# A nanobody at the helical face of NosL

An arginine projects from a helix of NosL, a copper chaperone from Campylobacterota, offering a positive tip and a long hydrocarbon stem. NosL is the target here, and the binder is a 123-residue nanobody. All structures and outcomes below come from computation, not measurement.

Target sequence: MKSFNLLLILAISFFTACNSTQHSGAKEPQSDSRVCPKCHMELDKSNAHSASIVKNNSLYYFDDIGCLILWSHENKLDAKSAKVFTKDSARYIDATKAHYKIGEKTPMSYGFVAFENSIEETIDFDEVRIKMLRGEHMANPKIRKQILGY

Starting nanobody: EVQLVESGGGLVQPGGSLRLSCAASGFTFSDYNMGWFRQAPGQEREFVALIIGNVDFSDYSDSARGRFTISRDNAKNTVYLQMNSLKPEDTGVYFCAAAEWGAGTNPDLYDYWGQGTQVTVSS

Backbone model:
Amino acid sequence: MKSFNLLLILAISFFTACNSTQHSGAKEPQSDSRVCPKCHMELDKSNAHSASIVKNNSLYYFDDIGCLILWSHENKLDAKSAKVFTKDSARYIDATKAHYKIGEKTPMSYGFVAFENSIEETIDFDEVRIKMLRGEHMANPKIRKQILGY
Amino acid sequence: EVQLVESGGGLVQPGGSLRLSCAASGFTFSDYNMGWFRQAPGQEREFVALIIGNVDFSDYSDSARGRFTISRDNAKNTVYLQMNSLKPEDTGVYFCAAAEWGAGTNPDLYDYWGQGTQVTVSS
């Protein structure tokens, strides 16, 4: 649960400070930095399944790799510059250097999971991106059935 | 009742152009993803192009990319395939298909199909 809420925008008093500390307070909207701008859900504390990308010098986080791809496309942003959180090494790495599988439950049900180390039967980020945009992901009931067998 | 009706096929010389149309009815067109597939005699139906309803995205097979353009007009419930620089290997029956969920290149992902329109590229 996000402990703030809406915001500390009440920080009117913060704004009256009018000095360079307000610039570092620009990191203050961090309470919003863990809310996915596509689906509006908070990231899990473990960062599992998440991704991030920079746009206009701001860092955005996504609770599902699929959300990153859809949001980047809507904003005409090249998703290849994104980072993804890996299941095996538990850290953010360049999306283009990760190896991906489809089949896990993810927050928005798209089902893609990133690995840092190469494992059998993985695909690259370009294929994940195209599959997401084509609708070839687990939020599609026919794809989900094909993958899970039910 | 869902209907997909293709038109615009015909006989054309290599290098020529055709514009296929697919008129849709019986569902909320803007919510559906649309695809074009083709089938040559003795072959399986193969993906040509798709256009997503809720996301501004279109994609093509390798053989179509750069020569064909898929588009949709939601006000007319119609999807189009503009085919330029046609080659004899483009000959086949072209099918329009609709999918409620994301479509993809696999025909099994599509819910509704038209009857097809013949395209023949021959000198």

Numbering is sequential along each chain, not by an antibody scheme. The arginine is target R134. All swaps are in the binder, and each mutant is made from and compared with the current lead, initially the starting nanobody.

## CDR2 and CDR3 across the site

Problem: Does L50Y+F57V improve predicted complementarity with the target?

Solution: No, predicted binding worsens greatly. In the starting CDR2, L50 rests against target R134, while F57 covers target H73, L133 and R134. The mutant cannot be placed reliably. Crowding by tyrosine or lost coverage with valine could be responsible, but the pair does not separate them.

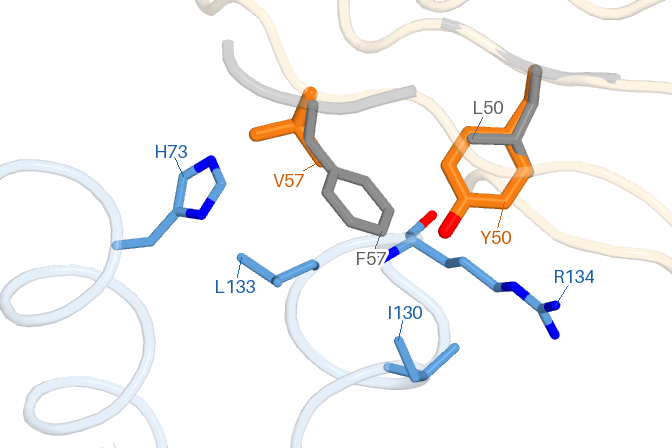
L50Y+F57V is laid onto the earlier pose, with old side chains gray, new ones orange, and target H73, I130, L133 and R134 blue. Throughout, dashed lines are the polar contacts of just the one model drawn; only those that persist from model to model count as bonds in the text.

Problem: How does W101Y alter the modelled interaction?

Solution: The modelled interaction is enhanced, and this mutant becomes the current lead. Both rings at this CDR3 position lie against target N140 and P141. The smaller tyrosine may fit more comfortably beside the proline, although the unchanged contacts do not explain the gain.

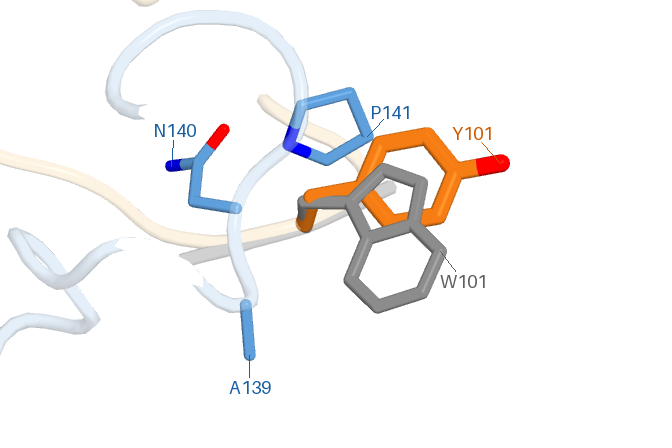
W101Y is shown beside target A139, N140 and P141.

Problem: What is F57G likely to do to binding?

Solution: It is predicted to diminish it sharply. In the current lead, F57 spans target H73, I130, L133 and R134. Glycine removes the whole side chain, and no dependable binding arrangement emerges. The ring probably supplies important cover for this partly hydrophobic patch, and glycine may also loosen CDR2.

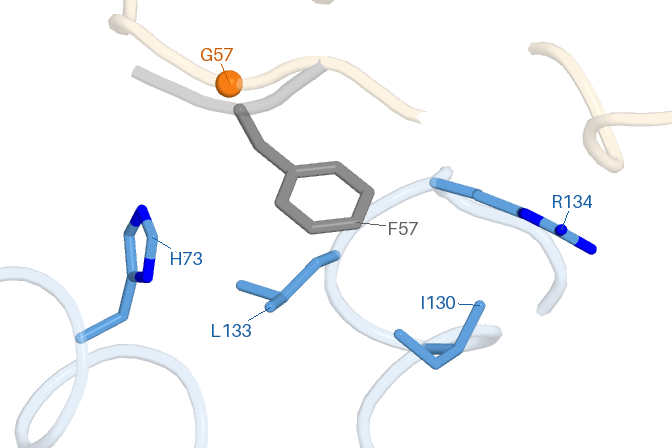
F57G is overlaid on the earlier pose near target H73, I130, L133 and R134.

Problem: Is predicted binding lower or higher after D108F?

Solution: Neither; it is essentially the same, so D108 stays. Both residues at this CDR3 position make a backbone hydrogen bond with target K142. Phenylalanine also leans on target K142 and Q146, showing that extra contact need not improve a design.

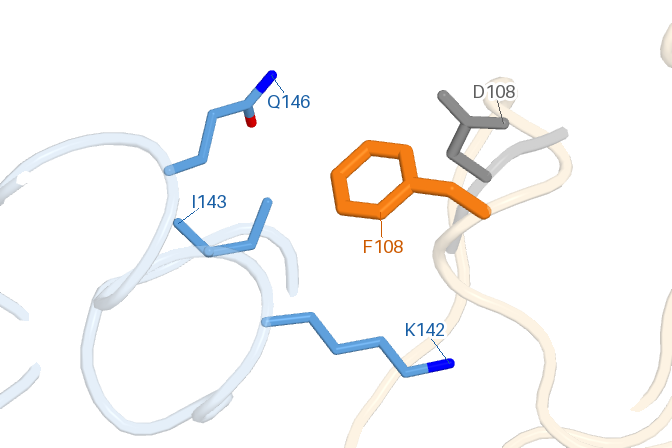
D108F appears with target K142, I143 and Q146.

Problem: Relative to the current lead, is A103S+T105V predicted to bind more tightly or more loosely?

Solution: More loosely. In CDR3, S103 keeps alanine's backbone-to-backbone hydrogen bond with target R134 and adds a side-chain bond to that residue's backbone. T105 only grazes target R134 and E136, whereas V105 makes a backbone hydrogen bond with the latter. Meanwhile, binder D108 loses its backbone bond with target K142. This mutant alone cannot assign the decline to either swap.

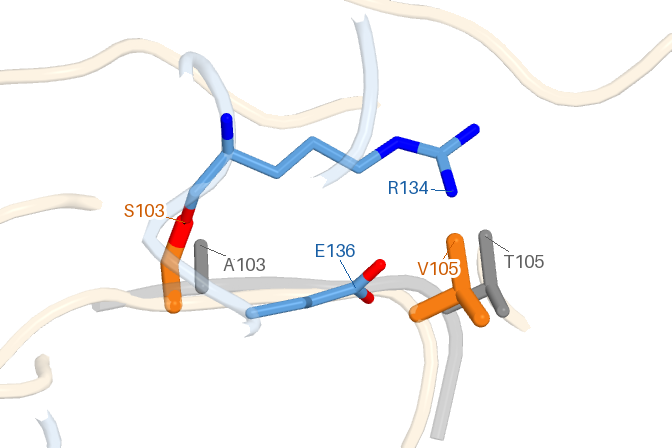
A103S+T105V is drawn with target R134 and E136.

## Around the target's arginine

Problem: Does D59S improve the modelled fit to the target?

Solution: No, predicted binding is far worse. D59 in CDR2 forms a salt bridge with target R134, and the serine mutant has no trustworthy placement. Serine is shorter and uncharged, which suggests that the charge pair helps anchor the nanobody.

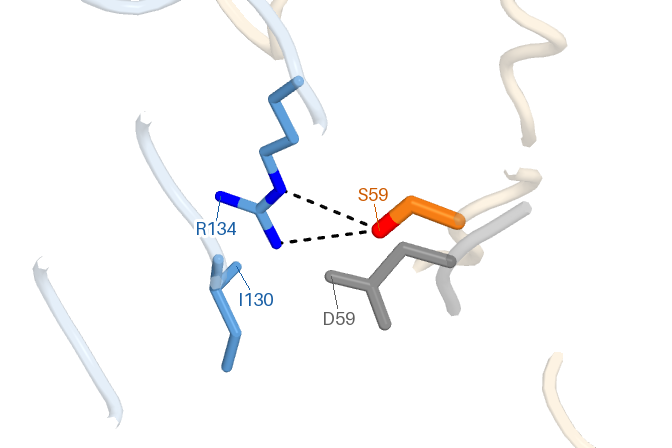
D59S is shown near target I130 and R134.

Problem: How does L50W+D59Q change the computed interaction?

Solution: The computed interaction is greatly diminished. The swaps replace two CDR2 partners of target R134, the leucine touching it and the aspartate pairing with its charge, and the mutant's position becomes uncertain. Neutral glutamine cannot form the salt bridge, which may suffice as an explanation. Any cost of tryptophan's bulk remains unresolved.

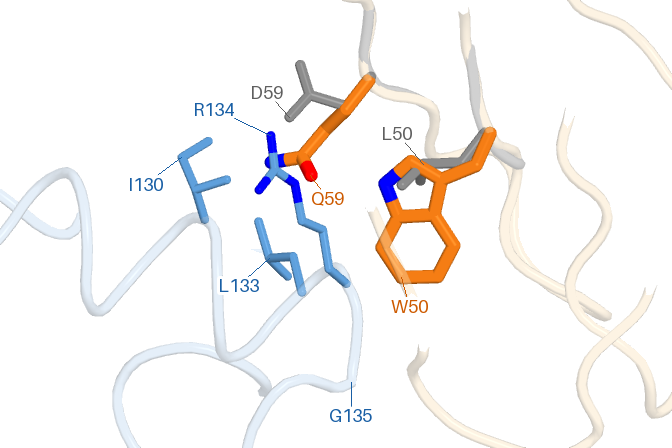
L50W+D59Q is laid onto the earlier pose beside target I130, L133, R134 and G135.

Problem: What effect on binding is expected from G104R?

Solution: A large drop is expected. G104 in CDR3 just brushes target R134 and E136, and with arginine no convincing complex forms in the model. A long, positive side chain may crowd and repel target R134, or the loop may need glycine's backbone freedom. Light contact does not guarantee spare room.

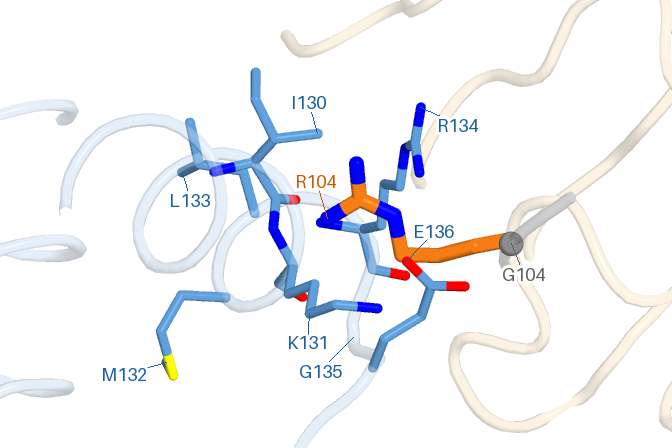
G104R is overlaid on the earlier pose along target I130 through E136.

Problem: Does A103N leave predicted binding lower or higher?

Solution: Lower. Alanine's backbone hydrogen bond with target R134 gives way to a bond from asparagine to target N140. Elsewhere in CDR3, G102 gains a backbone bond with target N140, and L109 replaces D108 in bonding with target K142. The larger side chain seems to rearrange the loop, though these exchanges do not by themselves explain the decline.

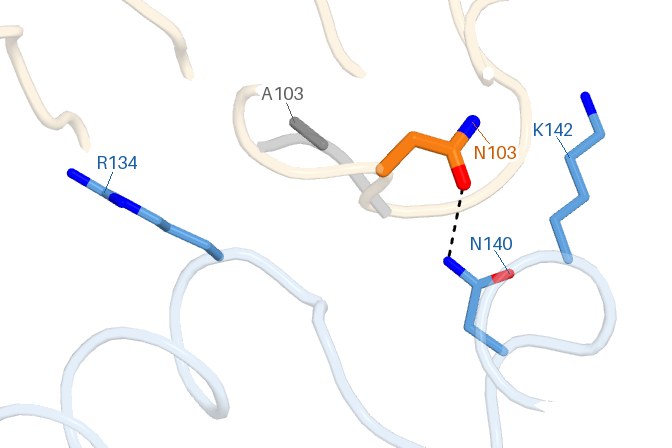
A103N appears with target R134, N140 and K142.

Problem: Is Y101W+A103S modelled as a tighter or a looser binder than the current lead?

Solution: It is modelled as much looser. W101 keeps tyrosine's contact with target N140 and P141 and adds a backbone hydrogen bond with the former. S103 again retains the backbone bond with target R134 and adds one of its own, while binder L50 loses contact with that arginine. Restoring tryptophan undoes an earlier gain, but serine's share is not isolated here.

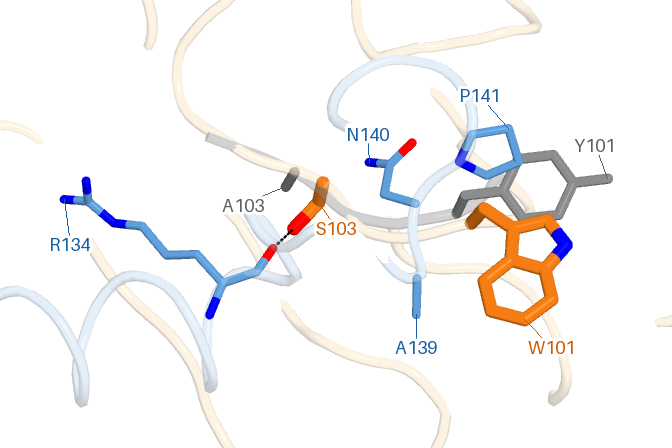
Y101W+A103S is drawn with target R134, A139, N140 and P141.

Problem: Does L50F+D59N improve complementarity in the prediction?

Solution: No, predicted binding falls steeply. L50 and D59 both engage target R134 in the current lead, whereas the mutant finds no reliable position. Asparagine has nearly aspartate's shape without its charge, so the result fits a need for an acid at binder position 59. Phenylalanine may also contribute.

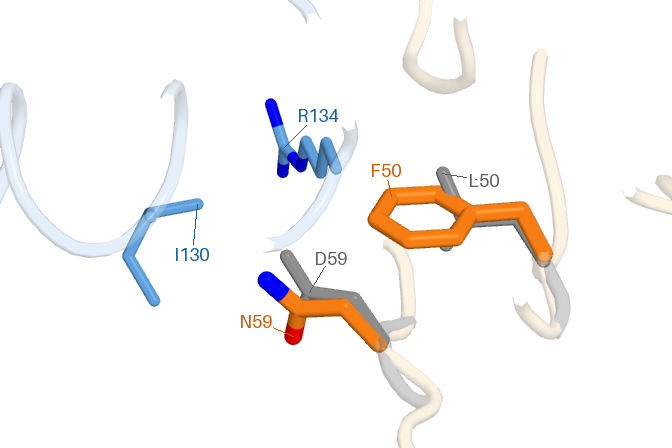
L50F+D59N is laid onto the earlier pose near target I130 and R134.

Problem: How does A103S alone alter the predicted interaction?

Solution: The predicted interaction is strongly diminished. Serine preserves the backbone bond with target R134 and adds a hydroxyl bond to the same backbone, so the contacts do not explain the loss. Since asparagine also fares poorly, a small nonpolar side chain may suit this spot. The milder decline with A103S+T105V hints that valine partly offsets serine's cost.

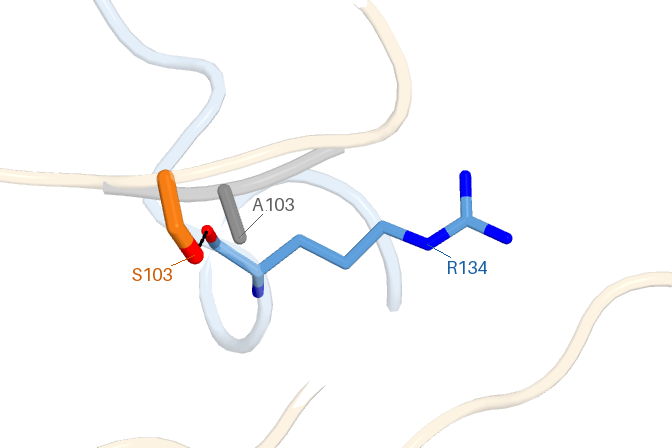
A103S is shown beside target R134.

## The helical patch and its borders

Problem: What is I52M likely to do to binding?

Solution: It is predicted to enhance it, and I52M joins W101Y in the current lead. Both side chains at this CDR2 position press against target R134. Unbranched, flexible methionine may follow the arginine's stem more closely, although no new partner appears to account for the gain.

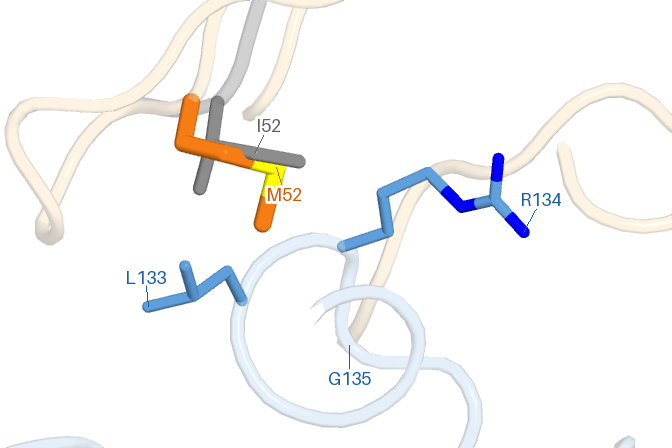
I52M appears with target L133, R134 and G135.

Problem: Is computed binding lower or higher after N33A+V55I?

Solution: Higher, and both swaps enter the current lead. Neither asparagine nor alanine at CDR1 position 33 touches the target consistently. In CDR2, V55 only skims target L70, H73 and L133, whereas the longer I55 settles against target L133.

The wider interface shifts too. Binder E100 and L109 gain backbone hydrogen bonds with target K142, and binder G102 gains one with target N140. Binder F57 and A103 lose their respective packing and backbone bond with target R134, and binder D108 loses its bond with target K142. Better hydrophobic filling is plausible, but so is an indirect effect of N33A on the loops.

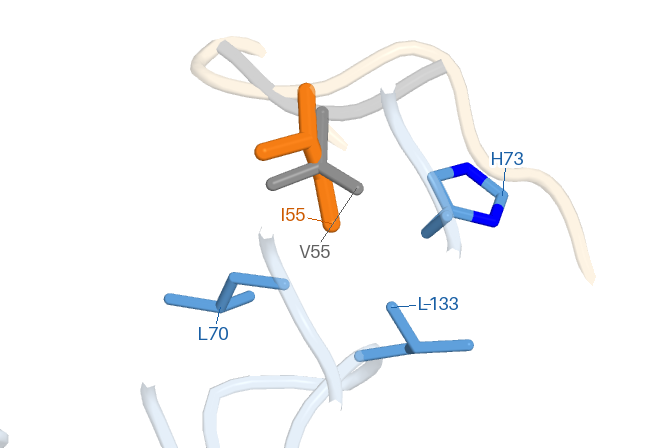
V55I is drawn with target L70, H73 and L133.

Problem: Relative to the current lead, is T105E expected to be a tighter or a looser binder?

Solution: Neither; predicted affinity is about the same, and T105 stays. This CDR3 threonine scarcely reaches target R134 and E136. Glutamate lies against target R134 and forms a salt bridge with it, while binder D59 gains packing there. With D59 already pairing with that charge, another acid may only repay the cost of shedding its water.

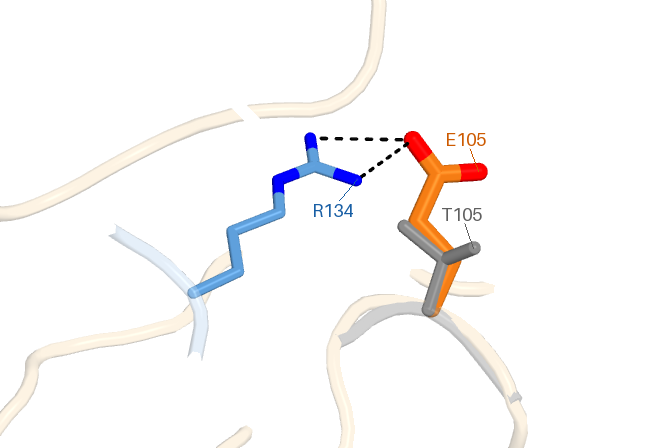
T105E is shown beside target R134.

## The whole interface

The best design overall carries N33A+I52M+V55I+W101Y. It is predicted to bind far better than the start, with a confidently modelled interface.

Final nanobody: EVQLVESGGGLVQPGGSLRLSCAASGFTFSDYAMGWFRQAPGQEREFVALIMGNIDFSDYSDSARGRFTISRDNAKNTVYLQMNSLKPEDTGVYFCAAAEYGAGTNPDLYDYWGQGTQVTVSS

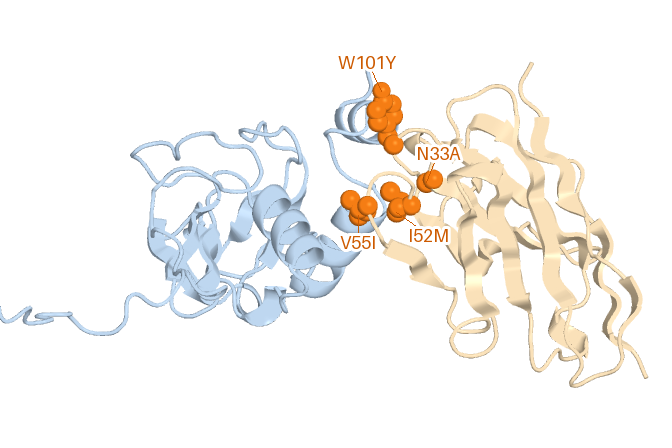
The final complex shows the target in pale blue and the binder in pale orange, with side chains that differ from the start as orange spheres.

At target R134, the predictions favor an acid at binder position 59, accompanied by nonpolar L50 and M52. They favor aromatic F57 over target H73 and L133, with I55 alongside, though I55 is supported only together with A33. Binder D56 adds a backbone hydrogen bond with target H73.

In CDR3, they favor tyrosine over tryptophan at position 101, against target N140 and P141, and small residues at 103 and 104. The loop makes backbone hydrogen bonds with target N140 and K142, and binder D111, which is never varied, forms a salt bridge with that lysine.

The predictions argue against neutralizing binder D59, removing the F57 ring, placing serine or asparagine at 103, or putting arginine at 104. Aromatics at 50 are suspect, though they appear only alongside other swaps. Extra packing from phenylalanine at 108 or a salt bridge from glutamate at 105 brings no predicted benefit.